# Fitting a nanobody to a RelE/ParE family toxin

An exposed protein strand poses a double chemical problem: its backbone offers hydrogen bonds that demand precise alignment, while the side chains around it need compatible neighbors. Here the strand is rich in valine, flanked by aromatic and charged groups, and belongs to a type II toxin-antitoxin system RelE/ParE family toxin from a Candidatus Bathyarchaeota archaeon. Every verdict on binding is a prediction from a modeled interface, so neither structures nor outcomes are measured.

Target sequence: MIGVNSNFDVELKNPCGKQKDYCLNCHSQFLKVRPNIHGVVVTKRFFKDLKDNEQAKEIVRAILDCSSADFYELHKFEEHVAGCMVFRAKKERMHIVYCVDKNMRIIFMRVFKNFKEYEKFLDDKKELRKLIMQV

Starting nanobody (VHH): QVQLQESGGGLVQAGGSLRLSCAASGSSISGYRMDWDRQAPGKQRELVATITTDGSTNYADSVKGRFTISRDNAKNTVYLQMNSLKPEDTAVYYCNAARITPSSPFIYYWGQGTQVTVSS

Co-folded model of the target and the binder:
């Protein structure tokens, strides 16, 4: 178990209702689905990409809480892979790929520290599809 | 996918009892650790009780001896029996499911919650 606990859950029911300023950094499409998210999946590859489980937990919490003071942007890109809405968050030089599936789970899939690798991942989509099917 | 729905909350007098249910659908809960959490207004969410896949239980000190978590995998349901209720048990109670798989070392689902109000 990677140690996500009850404190992790606290912000999910009403993440943006209290602080408008930090929610302004969230992509509008993510804000629309965020209140309905009822589950989270973190893939083994996501932790492997970071090689730092504490950093991975911090990123997951920051995105789920919409506490994006540490994030410069969230994006929706239209990827219809098994019904998933695929998003990217950027922190420093990291490109964090997550999606929201049709069952309102948020799935943390990959982190790229190189823009070209991130771009190739999105263009090819084979690994993206594979990761989604594994969850 | 696991969808969780809590029920059984309500208004009860101090010293009374309630039994909460958490009905799961979509997938079997037999492979999941199941938790009950609660959140009172203005407070942080706290873990109340947990039951592992093999039936081992743990409780927060504040509820130990008064609350009992149980699971019925055949009915895909988890229960929280709450006895000797106190006004400080007033909260929204949430059911959670957690699991690890080889490809996803963290999977976690939560329900919408059920309100428990204990009056003096």
């Amino acid at each position: 178990m990677i140690g996500v606990n009850s404190n992790f859950d606290v912000e999910l029911k009403n993440p943006c209702g209290k602080q408008k300023d930090y929610c302004l950094n969230c992509h509008s499409q993510f804000l629309k689905v965020r209140p309905n998210i009822h589950g989270v999946v973190v893939t083994k590859r996501f932790f492997k990409d970071l090689k730092d489980n504490e950093q991975a937990k911090e990123i997951v919490r920051a995105i789920l809480d919409c506490s994006s003071a540490d994030f410069y942007e969230l994006h929706k890109f239209e990827e219809h892979v098994a019904g998933c809405m695929v998003f990217r968050a950027k922190k420093e030089r990291m490109h964090i790929v997550y999606c929201v599936d049709k069952n309102m789970r948020i799935i943390f899939m990959r982190v790229f520290k190189n823009f070209k690798e991130y771009e190739k991942f999105l263009d090819d989509k084979k690994e993206l599809r594979k990761l989604i099917m594994q969850v | 996918q696991v969808q969780l729905q809590e029920s059984g909350g309500g208004l009860v007098q101090a010293g009374g009892s309630l039994r909460l249910s958490c009905a799961a659908s979509g997938s079997s809960i037999s492979g999941y650790r199941m938790d009950w959490d609660r959140q009172a207004p203005g407070k942080q969410r706290e873990l109340v009780a947990t039951i592992t896949t093999d039936g081992s239980t743990n409780y927060a000190d504040s509820v130990k001896g008064r609350f009992t978590i149980s699971r019925d995998n055949a009915k895909n349901t988890v229960y929280l029996q709450m006895n000797s209720l106190k006004p400080e048990d007033t909260a929204v109670y949430y059911c959670n499911a957690a699991r690890i798989t080889p490809s996803s070392p963290f999977i976690y689902y939560w329900g919408q919650g059920t309100q428990v109000t204990v009056s003096s």

Numbering is sequential along each chain and follows no antibody scheme. All edits are to the binder.

At the start, the binder's CDR3 loop runs along the target strand. Binder Phe106, Tyr108 and framework Trp110 form backbone hydrogen bonds with target Val42, Val40 and His38, respectively. Binder Pro105 rests against target Thr43, Lys44 and Phe47, while binder Tyr109 meets target Arg105. Each candidate is made from, and compared with, the best design so far, called the working design.

1. Q: How does a candidate with R33D and Y109R fare? A: It ranks far lower. Binder Tyr109 lies against target Arg105 and hydrogen-bonds to it, whereas Arg33 in the binder's CDR1 only grazes target Met1. The candidate cannot be placed reliably, so its contacts are unknown. Repulsion between the new arginine and target Arg105 is plausible, but the edits are not separated.

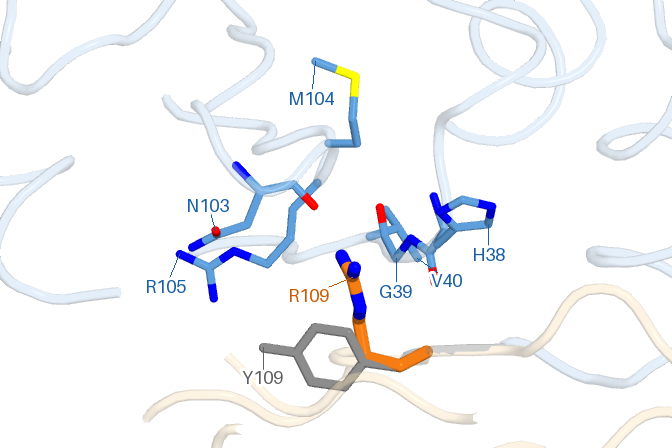
Y109R is overlaid on the earlier pose near target His38 and Arg105, with the old side chain gray, the new one orange and target residues blue. Each close-up shows one of several predicted models, with close polar atoms joined by dashes; a bond that most other predictions lack is treated as absent in the text.

2. Q: What if Y109R comes with Y108L? A: The calculation strongly disfavors the pair. Binder Tyr108 normally touches target Asp9 and pairs with the backbone of target Val40. Leucine could keep that pairing, but no dependable pose emerges. The edit shared with candidate 1 casts suspicion on a positive charge beside target Arg105.

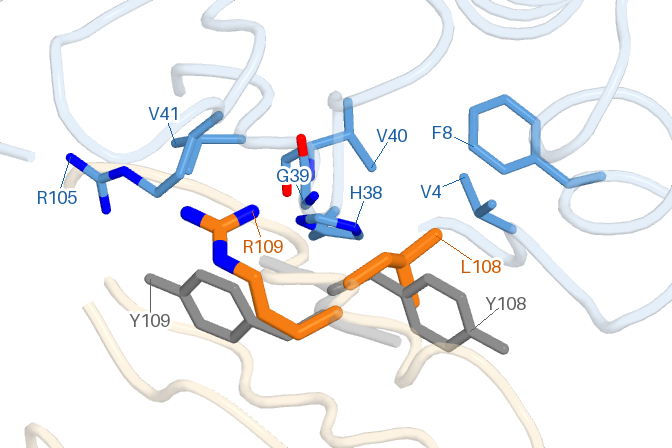
Y108L and Y109R are overlaid on the earlier pose near target Phe8, Val40 and Arg105.

3. Q: What follows from S104Q and Y109Q? A: The candidate ranks far worse. Binder Ser104 only skirts target Val41 through Lys44 and Val135, and where the glutamines would sit is uncertain. Glutamine is neutral, so charge repulsion cannot explain this result. Losing the ring against target Arg105 may matter, as may added bulk at binder position 104.

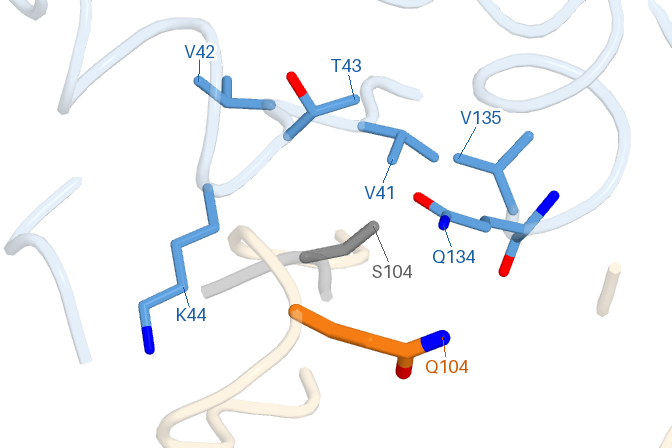
S104Q appears on the earlier pose beside target Thr43, Lys44 and Val135.

4. Q: How do I100V and Y108N compare with the working design? A: They underperform badly in silico. Binder Ile100 has only a glancing contact with target Met1, while binder Tyr108 sits in the paired strand. The model settles on no clear arrangement. Small, polar asparagine may be a poor neighbor for target Val40, and it generally favors strands less than tyrosine does.

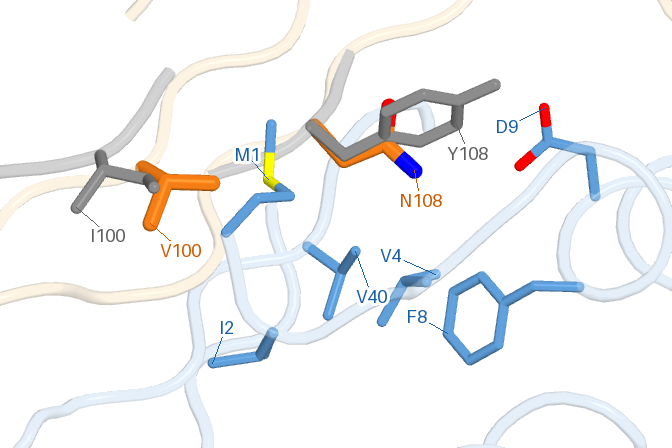
Y108N and I100V appear on the earlier pose near target Met1, Asp9 and Val40.

5. Q: What happens with P105N and F106L? A: The candidate ranks far higher and becomes the working design. Binder Asn105 keeps proline's contact with target Thr43 and trades its packing against target Lys44 and Phe47 for a hydrogen bond to the Lys44 backbone. Where binder Phe106 touches target Ile2, Val4, Phe8, Val40 and Val42, leucine settles against target Val4 and Phe47, preserving the backbone bond to Val42. The binder also moves: its Ser104 meets target Lys44, its Tyr108 reaches target Leu12, and its Ser103 loses a backbone bond to target Lys44. A hydrogen-bonding residue followed by a compact hydrophobic one may suit this end of the strand, though neither edit can take sole credit.

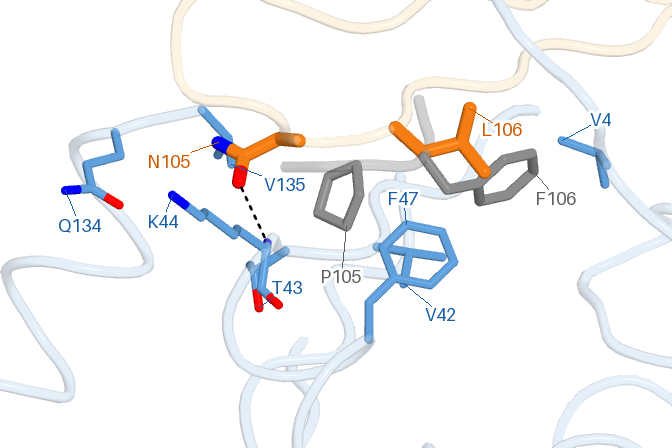
F106L and P105N are shown with target Val4, Val42, Thr43, Lys44 and Phe47.

6. Q: Where do R99P and L106K place the design? A: It ranks far lower. Binder position 99 has no lasting target contact in either form. Binder Lys106 retains the bond to target Val42 and the contact with Phe47, but loses target Val4. The pose changes, bringing target Lys13 against binder Asn96, into a salt bridge with binder Asp35, and close to the like charge of binder Arg33. A charge in leucine's nonpolar surroundings is a likely cost, and proline may also reshape the loop.

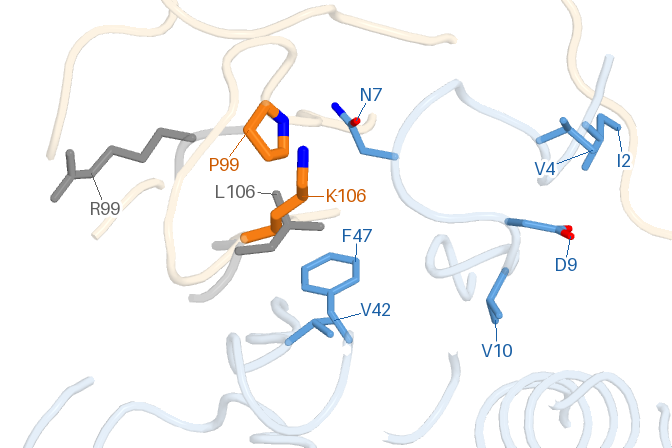
L106K and R99P are shown with target Val4, Val42 and Phe47.

7. Q: What is the effect of R33F and A98L? A: The calculation disfavors them. Binder Arg33 brushes target Ile2, Gly3 and Val4, but phenylalanine finds no stable contact, and neither residue at binder position 98 has one. The binder shifts, and its Tyr108 leaves target Leu12. This suggests an indirect effect on how CDR3 is held.

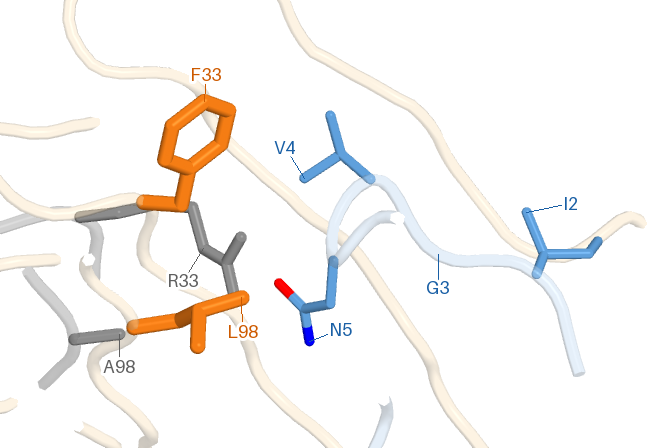
R33F and A98L are shown near target Ile2, Gly3 and Val4.

8. Q: How does the pairing of L106M and Y109A rank? A: It ranks worse. Binder Met106 holds on to target Val42 and Phe47 but lacks leucine's contact with target Val4. Binder Ala109 scarcely reaches the target, giving up tyrosine's packing against target His38 and Arg105 and its hydrogen bond to the latter. Binder Gln1 gains a hydrogen bond to that arginine, apparently too little to offset the combined losses.

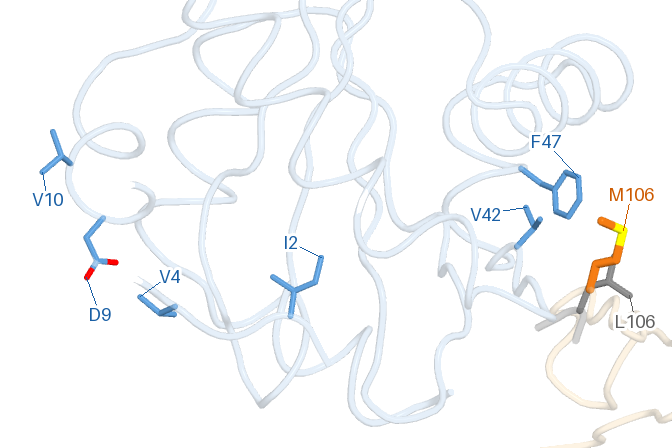
L106M is shown among target Val4, Val42 and Phe47.

9. Q: What comes of R99E and S104T? A: The candidate underperforms in silico. Binder position 99 stays out of steady contact despite its reversed charge. Binder Thr104 loses serine's contact with target Lys44, although binder Asn105 gains one with target Val41. A branched side chain may fit this part of the loop poorly, but the charge change could also contribute.

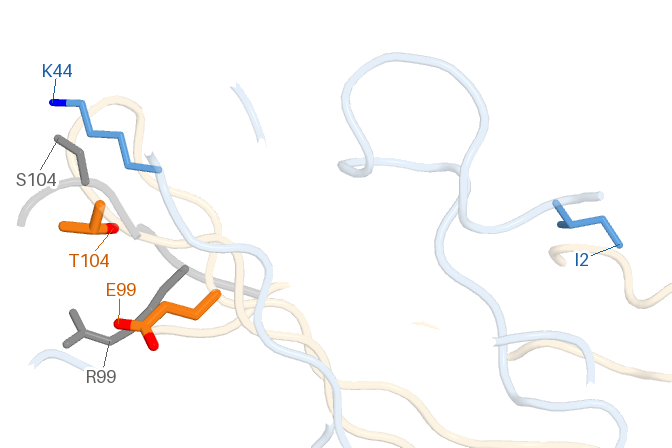
S104T and R99E are shown with target Ile2 and Lys44.

10. Q: How does the calculation treat N105T with Y108E? A: It disfavors them heavily. The edits remove the amide that bonds to the target Lys44 backbone and the ring that lies against target Leu12. No trustworthy pose shows what replaces these contacts. Glutamate may be unwelcome near target Asp9 and Glu11, and threonine may not reproduce asparagine's hydrogen bond.

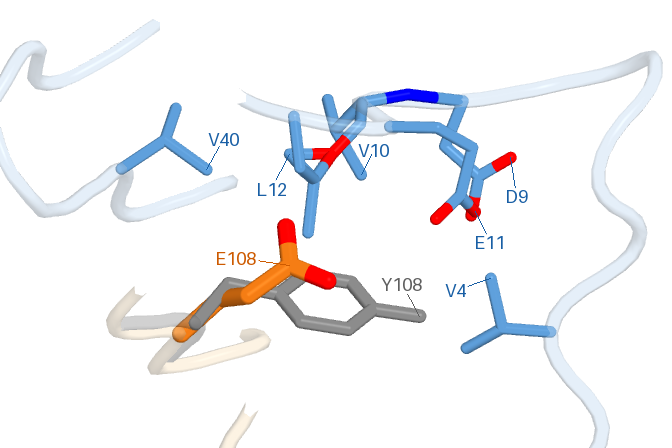
Y108E is laid onto the earlier pose near target Asp9, Glu11 and Leu12.

11. Q: What do I100V and S104I do together? A: The candidate ranks lower. Binder position 100 makes no persistent contact before or after, and binder Ile104 rests against target Lys44 just as serine does. The contacts do not explain the decline.

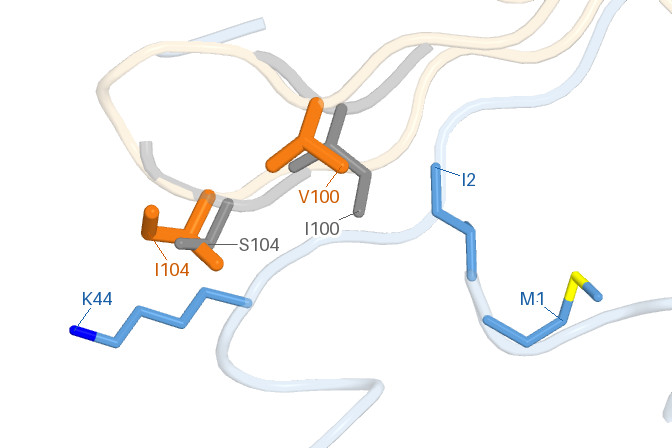
S104I and I100V are shown with target Met1, Ile2 and Lys44.

12. Q: And S104F with Y108D? A: This pair ranks far worse. A large ring replaces the serine beside target Lys44, and a short acid replaces the tyrosine beside target Leu12. The resulting geometry is unresolved. Together with candidates 4 and 10, this suggests that binder position 108 is ill suited to strongly polar side chains, although each case includes another edit.

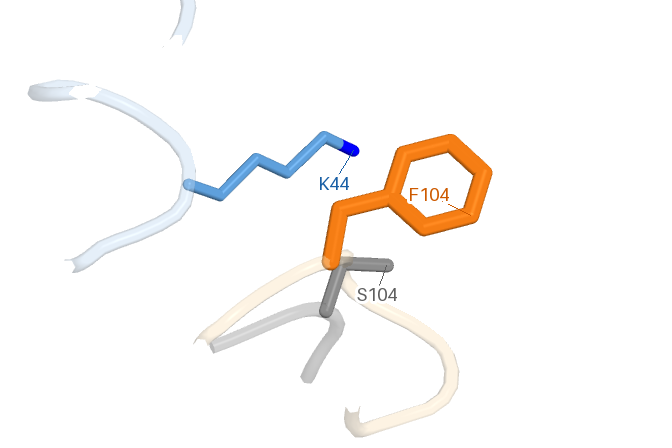
S104F is laid onto the earlier pose beside target Lys44.

13. Q: What is the result of S104G and Y108L? A: The candidate outperforms the working design in silico and replaces it, adding both edits to P105N and F106L. Binder Gly104 only brushes target Val42, Lys44 and Phe47, giving up serine's firmer contact with Lys44. Binder Leu108 keeps the backbone bond to target Val40 but loses target Leu12. These losses do not explain the gain. Glycine may ease the loop's turn while leucine keeps the strand nonpolar. Since Y108L is tolerated here, Y109R looks the likelier liability in candidate 2, though the surrounding sequence differs.

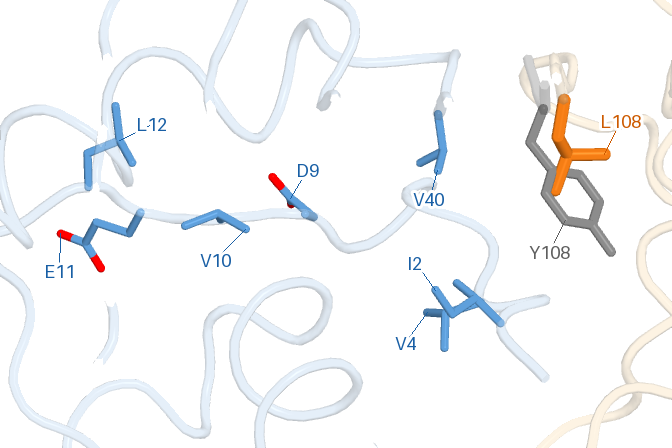
Y108L is shown with target Val4, Asp9, Leu12 and Val40.

14. Q: How do G104P and L106R fare? A: They rank far lower. Binder Pro104 gains packing and a backbone hydrogen bond with target Lys44, and binder Leu108 closes against target Val40. Binder Arg106 forms a salt bridge with target Asp9 and still touches target Phe47. It keeps the backbone bond to target Val42 but loses the packing that leucine now makes there. The added contacts evidently do not guarantee a better rank. Stripping water from arginine or stiffening the loop may cost more than they return.

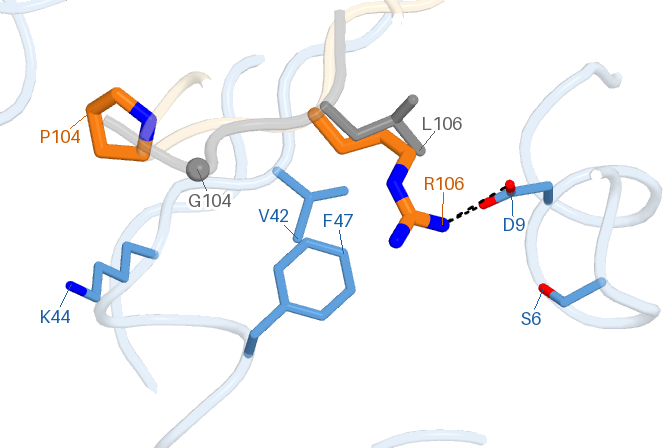
L106R and G104P are shown near target Asp9, Val42, Lys44 and Phe47, with the old binder laid onto the new pose.

15. Q: What about N105S and L108P? A: The candidate is strongly disfavored by the calculation. Binder Leu108 pairs with target Val40 through its backbone, and proline, lacking an amide hydrogen, would be expected to disrupt strand pairing. Serine may also be too short to copy the bond from binder Asn105 to target Lys44. Without a reliable pose, both explanations remain inferences.

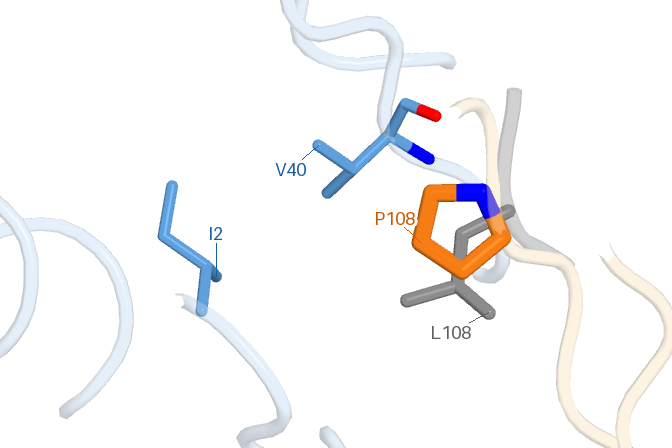
L108P is superimposed on the earlier pose near target Ile2 and Val40.

16. Q: Where does a candidate with N105Y and Y109Q land? A: It ranks far worse. In a shifted pose, binder Tyr105 spreads over target Val41, Thr43, Gln134 and Val135 and hydrogen-bonds to target Gln134 and the Leu131 backbone. Binder Gln1 also bonds to target Asn103. However, the bond to the target Lys44 backbone disappears, and binder Gln109 touches target Arg105 without tyrosine's hydrogen bond. The lost interactions may be worth more than the new ones.

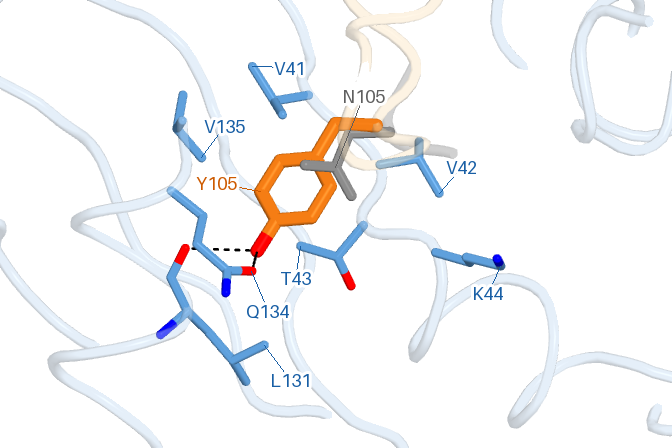
N105Y is shown near target Thr43, Leu131 and Gln134, with the old binder laid onto the new pose.

17. Q: How does G104A combine with Y109R? A: The pair underperforms by a wide margin in silico. Alanine restricts the loop where glycine lightly meets target Lys44, and arginine again replaces the tyrosine bonded to target Arg105. As with every candidate carrying Y109R, no convincing placement emerges, which is consistent with charge repulsion.

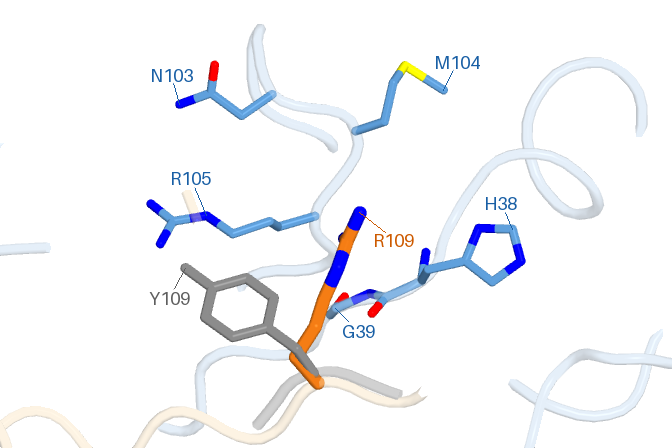
Y109R is superimposed on the earlier pose near target His38, Asn103 and Arg105.

18. Q: What do N105M and I107N produce? A: The candidate ranks far lower. Methionine's side chain cannot donate the hydrogen bond that binder Asn105 gives to target Lys44. Binder Ile107 only grazes target Val40, Val41 and Arg105, but its branched shape may help keep the strand extended. The modeled complex is too uncertain to distinguish these effects.

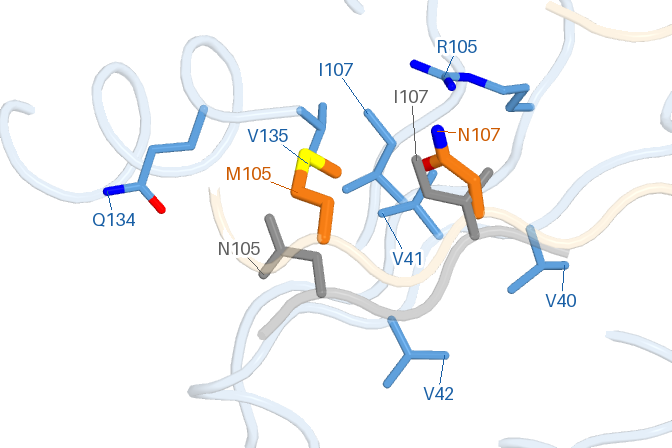
N105M and I107N appear on the earlier pose near target Val41, Arg105 and Gln134.

The best design overall is candidate 13, carrying S104G, P105N, F106L and Y108L. It ranks far higher than the start, and its interface is predicted with moderate confidence.

Final sequence: QVQLQESGGGLVQAGGSLRLSCAASGSSISGYRMDWDRQAPGKQRELVATITTDGSTNYADSVKGRFTISRDNAKNTVYLQMNSLKPEDTAVYYCNAARITPSGNLILYWGQGTQVTVSS

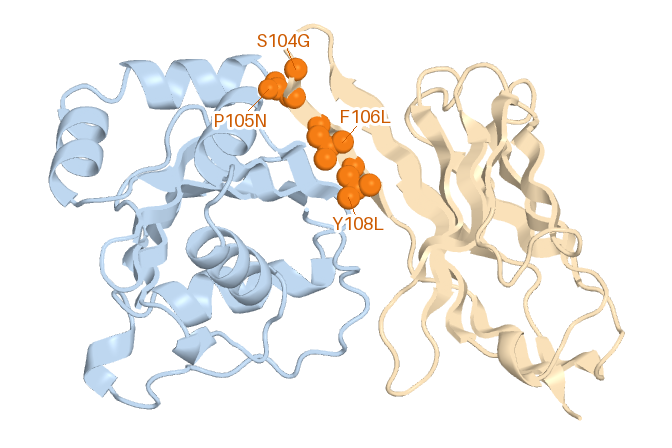
The whole final complex shows the target in pale blue and the binder in pale orange, with side chains that differ from the start as orange spheres.

For this target, the predictions favor an extended binder strand whose positions 106, 108 and 110 pair with the backbones of target Val42, Val40 and His38. Because edits come in pairs, the preferences at single positions are inferred. Binder position 106 favors a compact hydrophobic residue, leucine, against target Val42 and Phe47, and position 108 accommodates leucine or tyrosine. Binder Trp110, never edited, covers target Ile37 through Val40, while the binder's framework Gln1 and Gln112 meet target Asn103 and His38, respectively.

Around that strand, the calculation favors a small residue such as glycine at binder position 104, asparagine at 105 to reach the target Lys44 backbone, and tyrosine at 109 to lie against and hydrogen-bond to target Arg105. It disfavors binders with bulk at 104, positive charge at 106, asparagine, an acid or proline at 108, or any tested replacement for Asn105 or Tyr109.